Q: The target is a nucleotidyltransferase domain-containing protein from Bacillaceae, possibly just one domain of it, and the binder is a nanobody of 120 residues.

Target: MATTTDTIFREIKQYVQFVHGGMTVEKVILFGSYANGTATTDSDVDIAIVSPNFGKAPLMEKLDLYGWLHDASVRVLLQPFPFGSEEFKHTDDFFINEIKKTGADITYLLEQ

Starting design: EVQLVESGGGLVQAGGSLRLSCAASGFTVSDNAMYWYRQAPGKEREWVAAIINDGLTDYADSVKGRFTISRDNSKNTVYLQMNSLKPEDTAVYYCNVDPLALWDDDGNYWGQGTQVTVSS

In silico complex, binder last:
Amino acid sequence: MATTTDTIFREIKQYVQFVHGGMTVEKVILFGSYANGTATTDSDVDIAIVSPNFGKAPLMEKLDLYGWLHDASVRVLLQPFPFGSEEFKHTDDFFINEIKKTGADITYLLEQ
Amino acid sequence: EVQLVESGGGLVQAGGSLRLSCAASGFTVSDNAMYWYRQAPGKEREWVAAIINDGLTDYADSVKGRFTISRDNSKNTVYLQMNSLKPEDTAVYYCNVDPLALWDDDGNYWGQGTQVTVSS
Repeated sequence: MATTTDTIFREIKQYVQFVHGGMTVEKVILFGSYANGTATTDSDVDIAIVSPNFGKAPLMEKLDLYGWLHDASVRVLLQPFPFGSEEFKHTDDFFINEIKKTGADITYLLEQ
Repeated sequence: EVQLVESGGGLVQAGGSLRLSCAASGFTVSDNAMYWYRQAPGKEREWVAAIINDGLTDYADSVKGRFTISRDNSKNTVYLQMNSLKPEDTAVYYCNVDPLALWDDDGNYWGQGTQVTVSS
């Protein structure tokens, strides 16, 4: 299915608002190909979900985020990644640092 | 030092148009998500439009189809073209950036705002 800009943001909004209804979401960051302008119609939509509720059980946290994809009826190929708030702010991790350098803060989607 | 300076506000009749500008310094607009917000008297600030790093745009439902966000990277400036203005669009309009590299330190940056008044 061809994915338009309006569809991507609408579906990210649906998803993150659904997640925020079930937990505290502090930041939502779009990264990867959609943030750096290299996305194609087949590209994943990579988003970081930063929460004070994350950081203790990464595998289970990622499974929870994927479970919410189904419940939110999201149709785009969304790939959510969980990060604890303290982990994201303070860890000198290559992946986190790359997200900070190249990602786009889209937390405004929580406000409607 | 990060600075955002809005301009282009004014008084306009309903159905009219205005173009707002946000001149940025201290960072590169194309490397960051950039936003327009507005605040009407007695109301909470609300998000209006976004343009993200790769040029994708998004709009609040109340302005979709009427407003267009854009940027000119050579001028490090973000614009908001506002068409078919309504009295409900009356507000102070603010340009905003929250660079992720500064999230834990200086944080969120706002311009001083530009007043838009739409008369019926």

How does the nanobody sit on the target?

A: Binder Y35, W47, A50 and D58 gather around target Y108. In CDR2, I52 rests on target A104, and L56 on target T5 and F9. In CDR3, L100 lies against target I29 and K100, and W103 covers a patch including target K27, V50, F88 and K89. Numbering runs sequentially along each chain, without an antibody scheme. All structures and outcomes here are computed, with no experiment behind them.

Q: Each round is compared with the working design, the best so far. What does N53S do to complex formation?

A: It is predicted to leave it about the same. In CDR2, N53 hydrogen-bonds to the backbone of target T102 and G103 and leans on target A104. The shorter serine only grazes that loop, so those bonds seem dispensable. The swap is not kept.

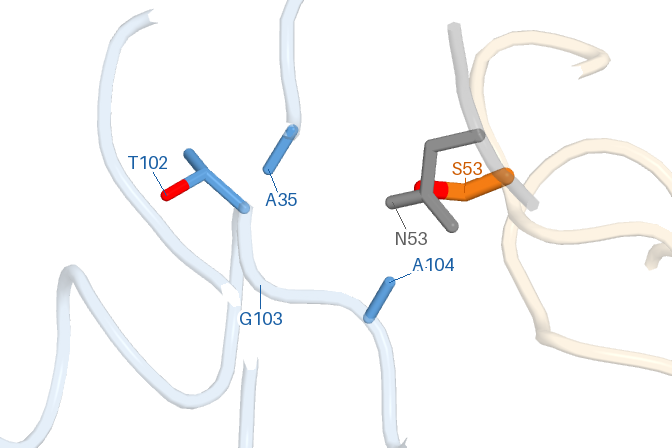
N53S beside target A35, T102, G103 and A104, with the old side chain gray, the new one orange and target residues blue. These views use one predicted model apiece and draw its polar contacts as dashes; the text goes by what most predictions agree on, which may be fewer bonds.

Q: What consequence does D58M have for binding?

A: Predicted binding weakens, so D58 stays. This CDR2 aspartate sits against target F9 and Y108 and hydrogen-bonds to the tyrosine. Methionine offers hydrophobic bulk but no carboxylate, so losing that bond may be the cost, though the variant cannot be placed reliably.

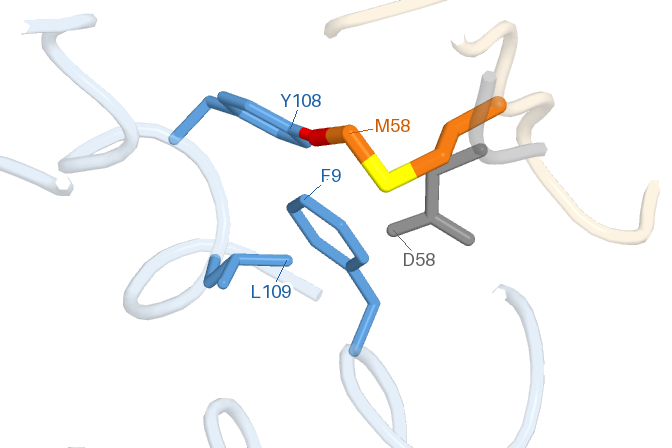
D58M with target F9, Y108 and L109.

Q: Does A50V/D58G bind more or less avidly than the working design?

A: Less avidly, by prediction, and its pose is uncertain. Both original CDR2 residues touch target Y108. Valine may crowd the ring, while glycine removes the side chain that bonds to it. Neither can be blamed alone, and both are dropped.

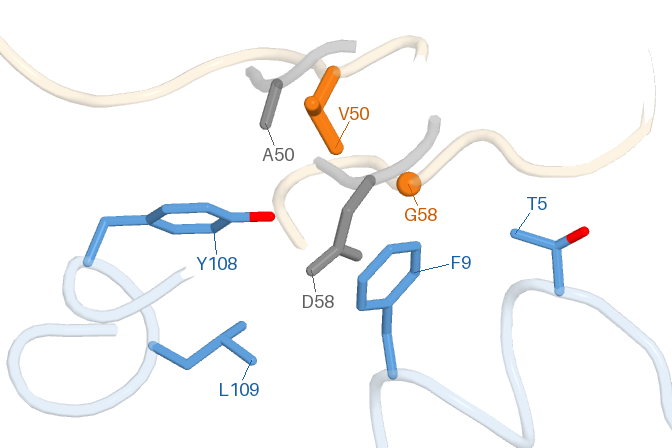
A50V/D58G with target T5, F9, Y108 and L109.

Q: Does D58E outperform the working design?

A: No, it is predicted to underperform, and its contacts are unresolved. Glutamate keeps the charge but reaches one carbon farther. That suggests the bond to target Y108 depends on where the carboxylate sits, with charge alone being insufficient.

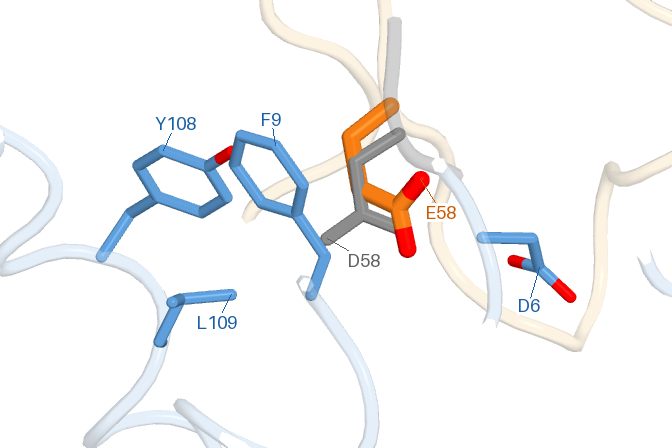
D58E with target D6, F9, Y108 and L109.

Q: How does N108D affect complex formation?

A: It is predicted to be essentially unaffected. Binder position 108, in CDR3, makes no lasting target contact as either amide or acid, so the new charge has no evident partner. The asparagine stays.

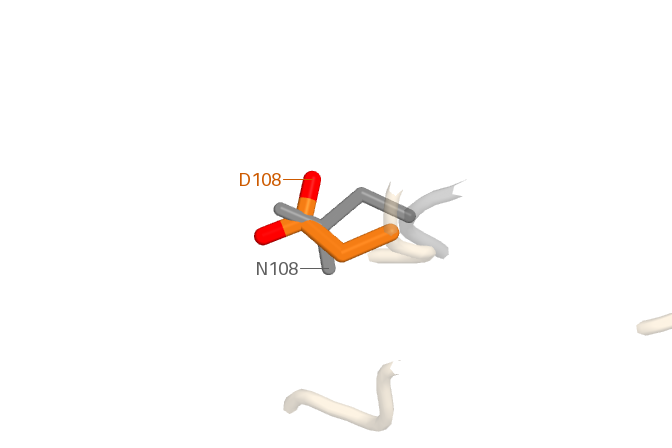
N108D, with no target residue near enough to draw.

Q: What happens to binding with D58Y/D104Y?

A: Modelled binding becomes far weaker, with no dependable pose, and both swaps are discarded. Binder D58 meets target F9 and Y108, while D104 in CDR3 touches target K89. Each site trades a small acid for a large ring, and this round cannot separate their effects.

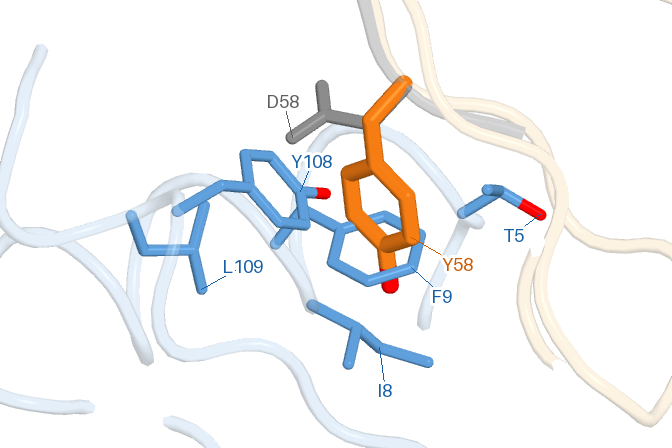
D58Y from this variant, laid onto the earlier design's pose, with target T5, I8, F9, Y108 and L109.

Q: Is A33Y/L100R a more or less avid binder?

A: Less avid in the prediction, so it is set aside. In CDR1, A33 just brushes target A104 and D105, while binder L100 nestles among target I29, K100, G103 and D105. Tyrosine may be too large, or arginine may sit poorly between a hydrophobic residue and a lysine. Without a trustworthy pose, either remains possible.

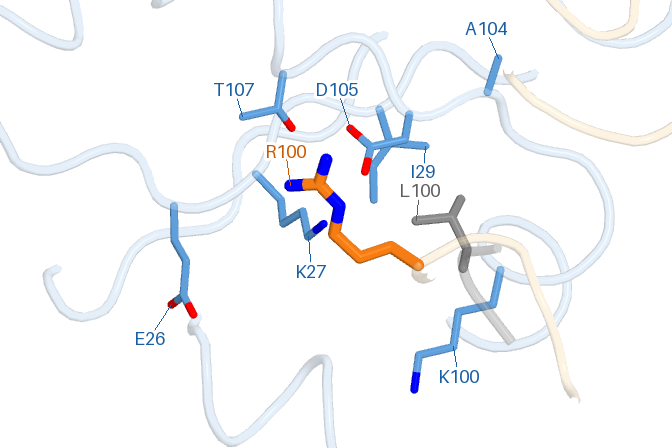
L100R laid onto the earlier design's pose, with target residues including K27, I29, K100 and D105.

Q: Does D58Y alone outperform the working design?

A: No, it is predicted to fall far behind. Its placement is unclear, but a ring probably fits badly where aspartate tucks against target F9 and Y108. This swap is therefore enough for a large loss without D104Y. The starting design remains the working design.

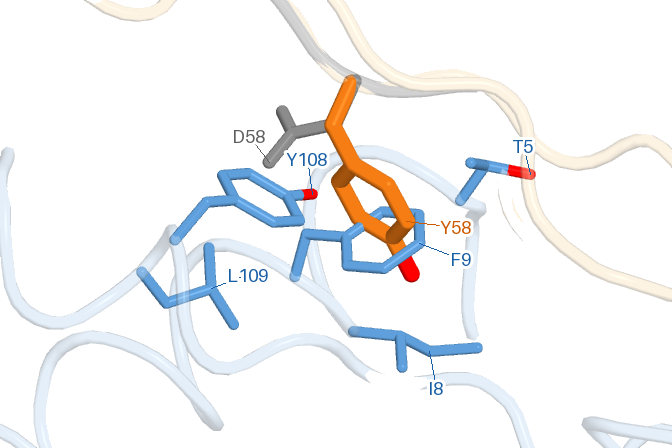
D58Y laid onto the earlier design's pose, with target T5, I8, F9, Y108 and L109.

Q: What is the outlook for complex formation with D98N?

A: It is predicted to be favoured, and D98N enters the working design. In CDR3, D98 forms a salt bridge with target K27 but also lies near the negative target D105. Neutral asparagine touches both only lightly. Relief from repulsion apparently outweighs the lost bridge, which shows why a charge must be judged against all its neighbours.

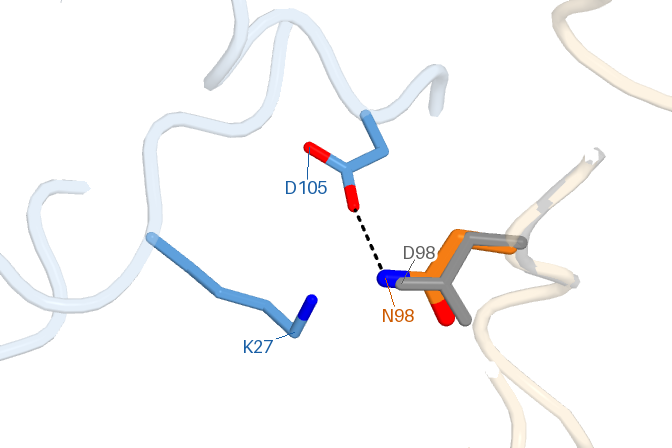
D98N with target K27 and D105.

Q: What consequence does Y35T have?

A: Predicted binding becomes stronger, and the swap is carried forward. In CDR1, Y35 hydrogen-bonds to the backbone of target D105 and presses on target Y108. The smaller threonine keeps the contact with the ring and gives up the bond. These contacts do not explain the gain.

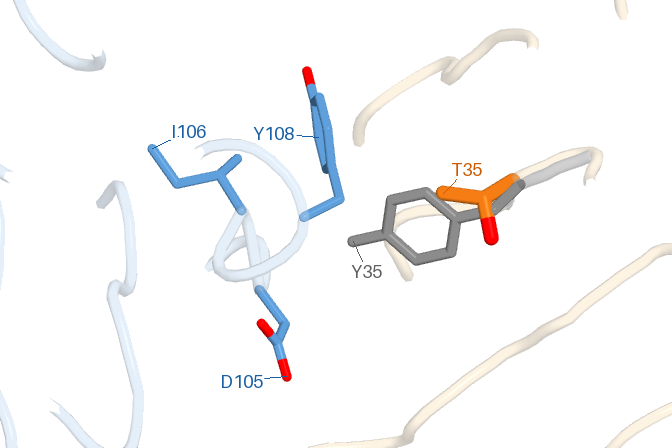
Y35T with target D105, I106 and Y108.

Q: Does I52D bind more or less avidly?

A: Far less avidly, as modelled, so I52 stays. In the working design this CDR2 isoleucine lies against target F9 and A104, both nonpolar. The variant has no reliable pose, but burying a carboxylate there would probably strip it of water and offer little in return.

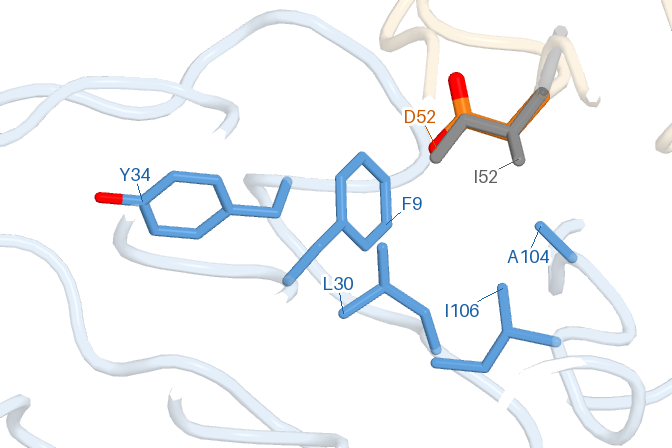
I52D laid onto the earlier design's pose, with target F9, L30, Y34, A104 and I106.

Q: Does G107Y outperform the working design?

A: No, predicted performance is on par, and glycine stays. G107 in CDR3 has no persistent target contact. Tyrosine reaches target K27, but binder W103 loses its contact with target E26, so gain and loss may cancel.

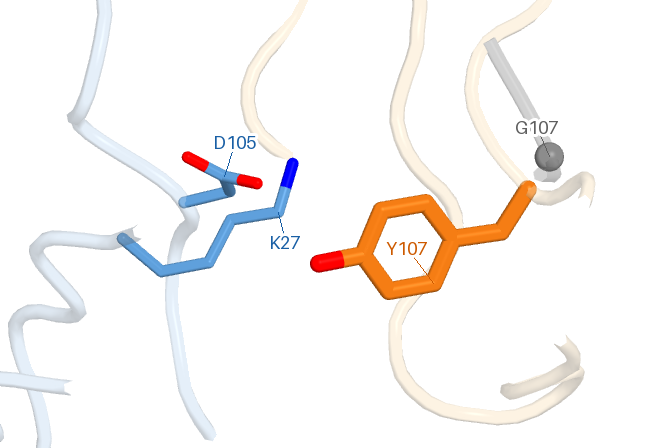
G107Y with target K27 and D105.

Q: What does I52P do to complex formation?

A: It is predicted to be strongly disfavoured, and the swap is dropped. The new contacts are uncertain. Proline is uncharged, but it lacks isoleucine's reach toward target F9 and A104 and constrains the backbone, which could distort CDR2. Being nonpolar seems insufficient here.

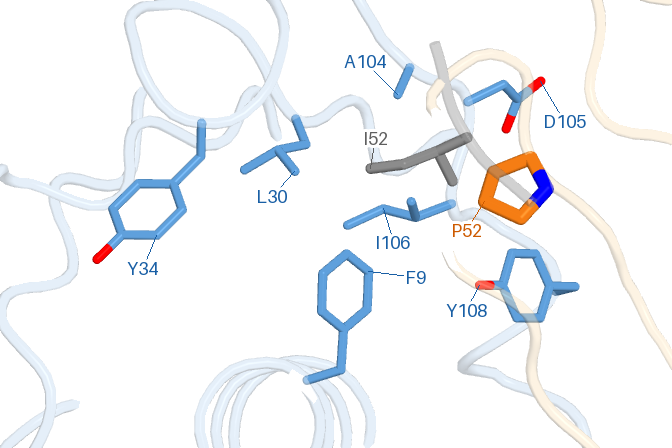
I52P with target residues including F9, Y34, A104 and I106.

Q: What follows for binding from A50D/I52V?

A: Binding is expected to be far weaker, and neither swap is kept. Aspartate puts a charge where binder A50 meets target Y108, and valine shortens the side chain touching target F9 and A104. Either could spoil the nonpolar fit, but the pose is unsettled and their shares are unknown.

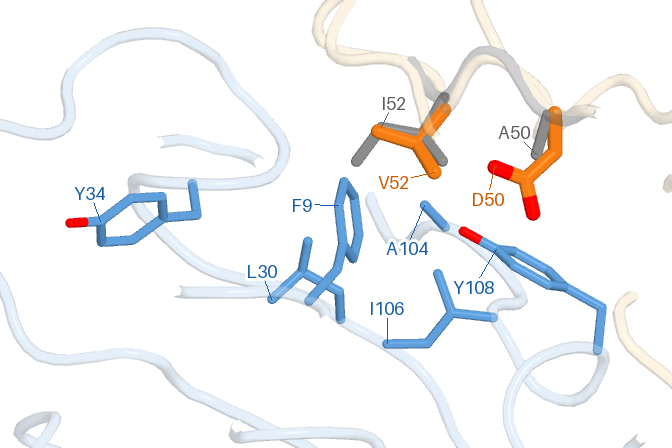
A50D/I52V laid onto the earlier design's pose, with target residues including F9, A104 and Y108.

Q: Is T35Y/G55E more or less avid than the working design?

A: More avid, by prediction, and both swaps are adopted. The restored tyrosine regains its bond to the backbone of target D105 and still meets target Y108. In CDR2, E55 skims target T5 and G37, where glycine has no regular contact.

Elsewhere, binder N53 trades its bond to the backbone of target T102 for bonds to the backbone of target Y34 and A35, and binder N98 gains one to target D105. Binder Y37 loses a hydrogen bond to target E111, and binder I52 loses touch with target F9. Since threonine beats tyrosine when swapped alone, the benefit may come from E55 or the combination, perhaps by reseating CDR2.

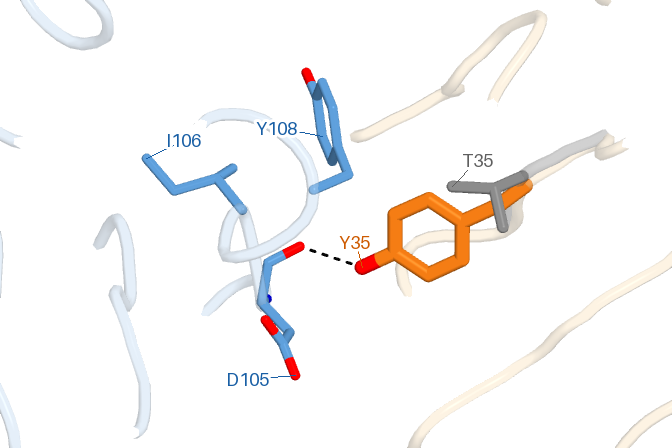
T35Y with target D105, I106 and Y108.

Q: Does P99F outperform this working design?

A: Yes, it is predicted to, and it is kept. Neither residue at this CDR3 position holds a contact with the target. However, framework D61 of the binder gains a salt bridge with target K13, and binder L100 regains contact with target D105. The effect looks indirect, perhaps because replacing proline lets the loop settle differently.

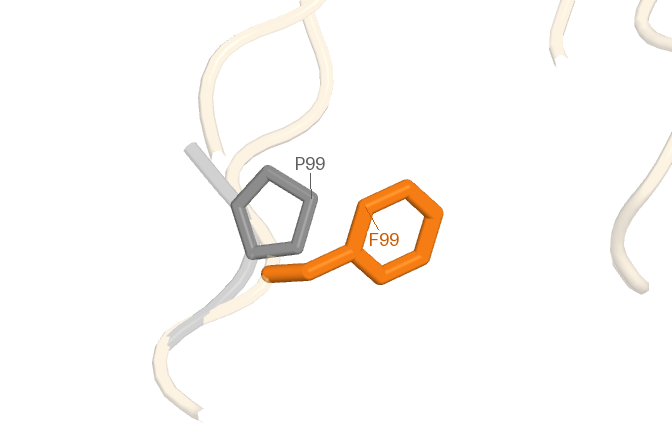
P99F, with no target residue near enough to draw.

Q: How does L102G/G107Y affect complex formation?

A: It is predicted to change little, so neither swap is adopted. Both CDR3 positions lack stable target contacts before and after, which fits that outcome. In this setting Y107 does not keep the contact with target K27 seen earlier.

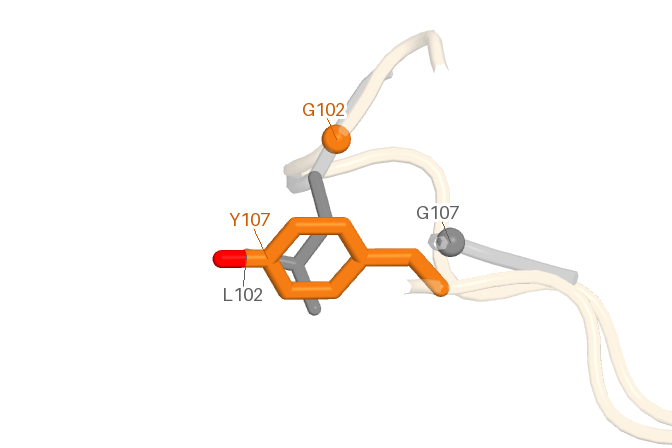
L102G/G107Y, with no target residue near enough to draw.

Q: What consequence does D58Y have in the present working design?

A: Predicted binding is weaker, so D58 stays. This time the tyrosine can be placed: it touches target F9 and L109, but both the packing and the hydrogen bond with target Y108 are gone. That supports the inference that the short aspartate matters for how it engages that ring.

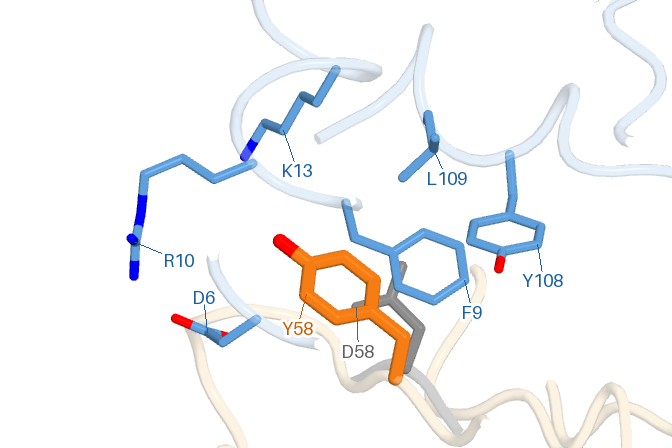
D58Y with target D6, F9, R10, K13, Y108 and L109.

Q: Does D54E bind more or less avidly?

A: About equally avidly, as computed, and it is not kept. In the starting design this CDR2 aspartate touches target Y34, A35 and G37, but by now it has no consistent contact. Glutamate keeps the charge and finds no partner either.

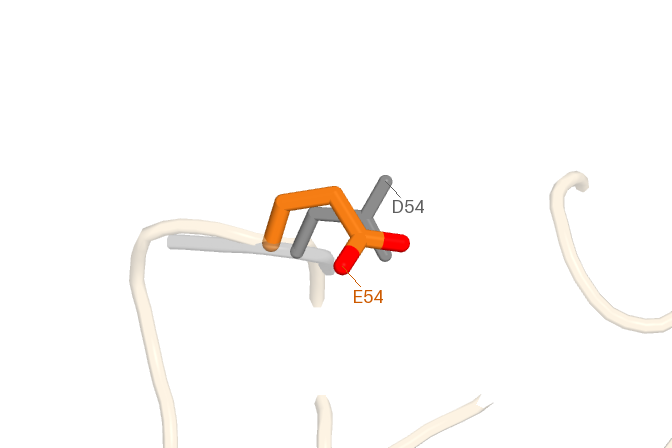
D54E, with no target residue near enough to draw.

Q: Which design comes out best overall?

A: The one carrying G55E/D98N/P99F, with its original Y35 restored. It is predicted to bind far better than the starting design, and its interface is modelled with confidence.

Final design: EVQLVESGGGLVQAGGSLRLSCAASGFTVSDNAMYWYRQAPGKEREWVAAIINDELTDYADSVKGRFTISRDNSKNTVYLQMNSLKPEDTAVYYCNVNFLALWDDDGNYWGQGTQVTVSS

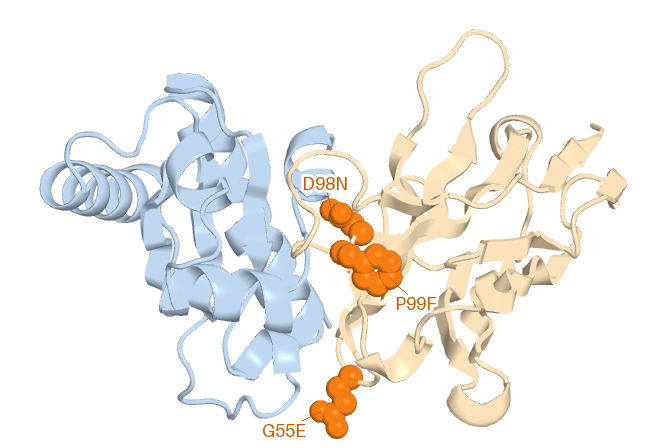
The whole final complex, with the target pale blue, the binder pale orange and side chains that differ from the start as orange spheres.

Q: What does this target want from a binder?

A: The predictions favour a close fit around target Y108, F9 and A104. That means aspartate at binder position 58 to hydrogen-bond to the tyrosine, and isoleucine at 52 for nonpolar packing. Binder W47, L56 and the small A50 complete the patch, though none is swapped alone. Position 35 accepts threonine or tyrosine, with the best design pairing tyrosine with E55.

In CDR3, they favour a neutral amide at 98 beside target D105, and phenylalanine over proline at 99. The hydrophobic L100 and W103 supply that loop's packing, although their individual worth is untested. They disfavour longer or aromatic side chains at 58, aspartate or proline at 52, and possibly bulk or charge at 50. The swaps tried at binder 53, 54, 102, 107 and 108 make little predicted difference.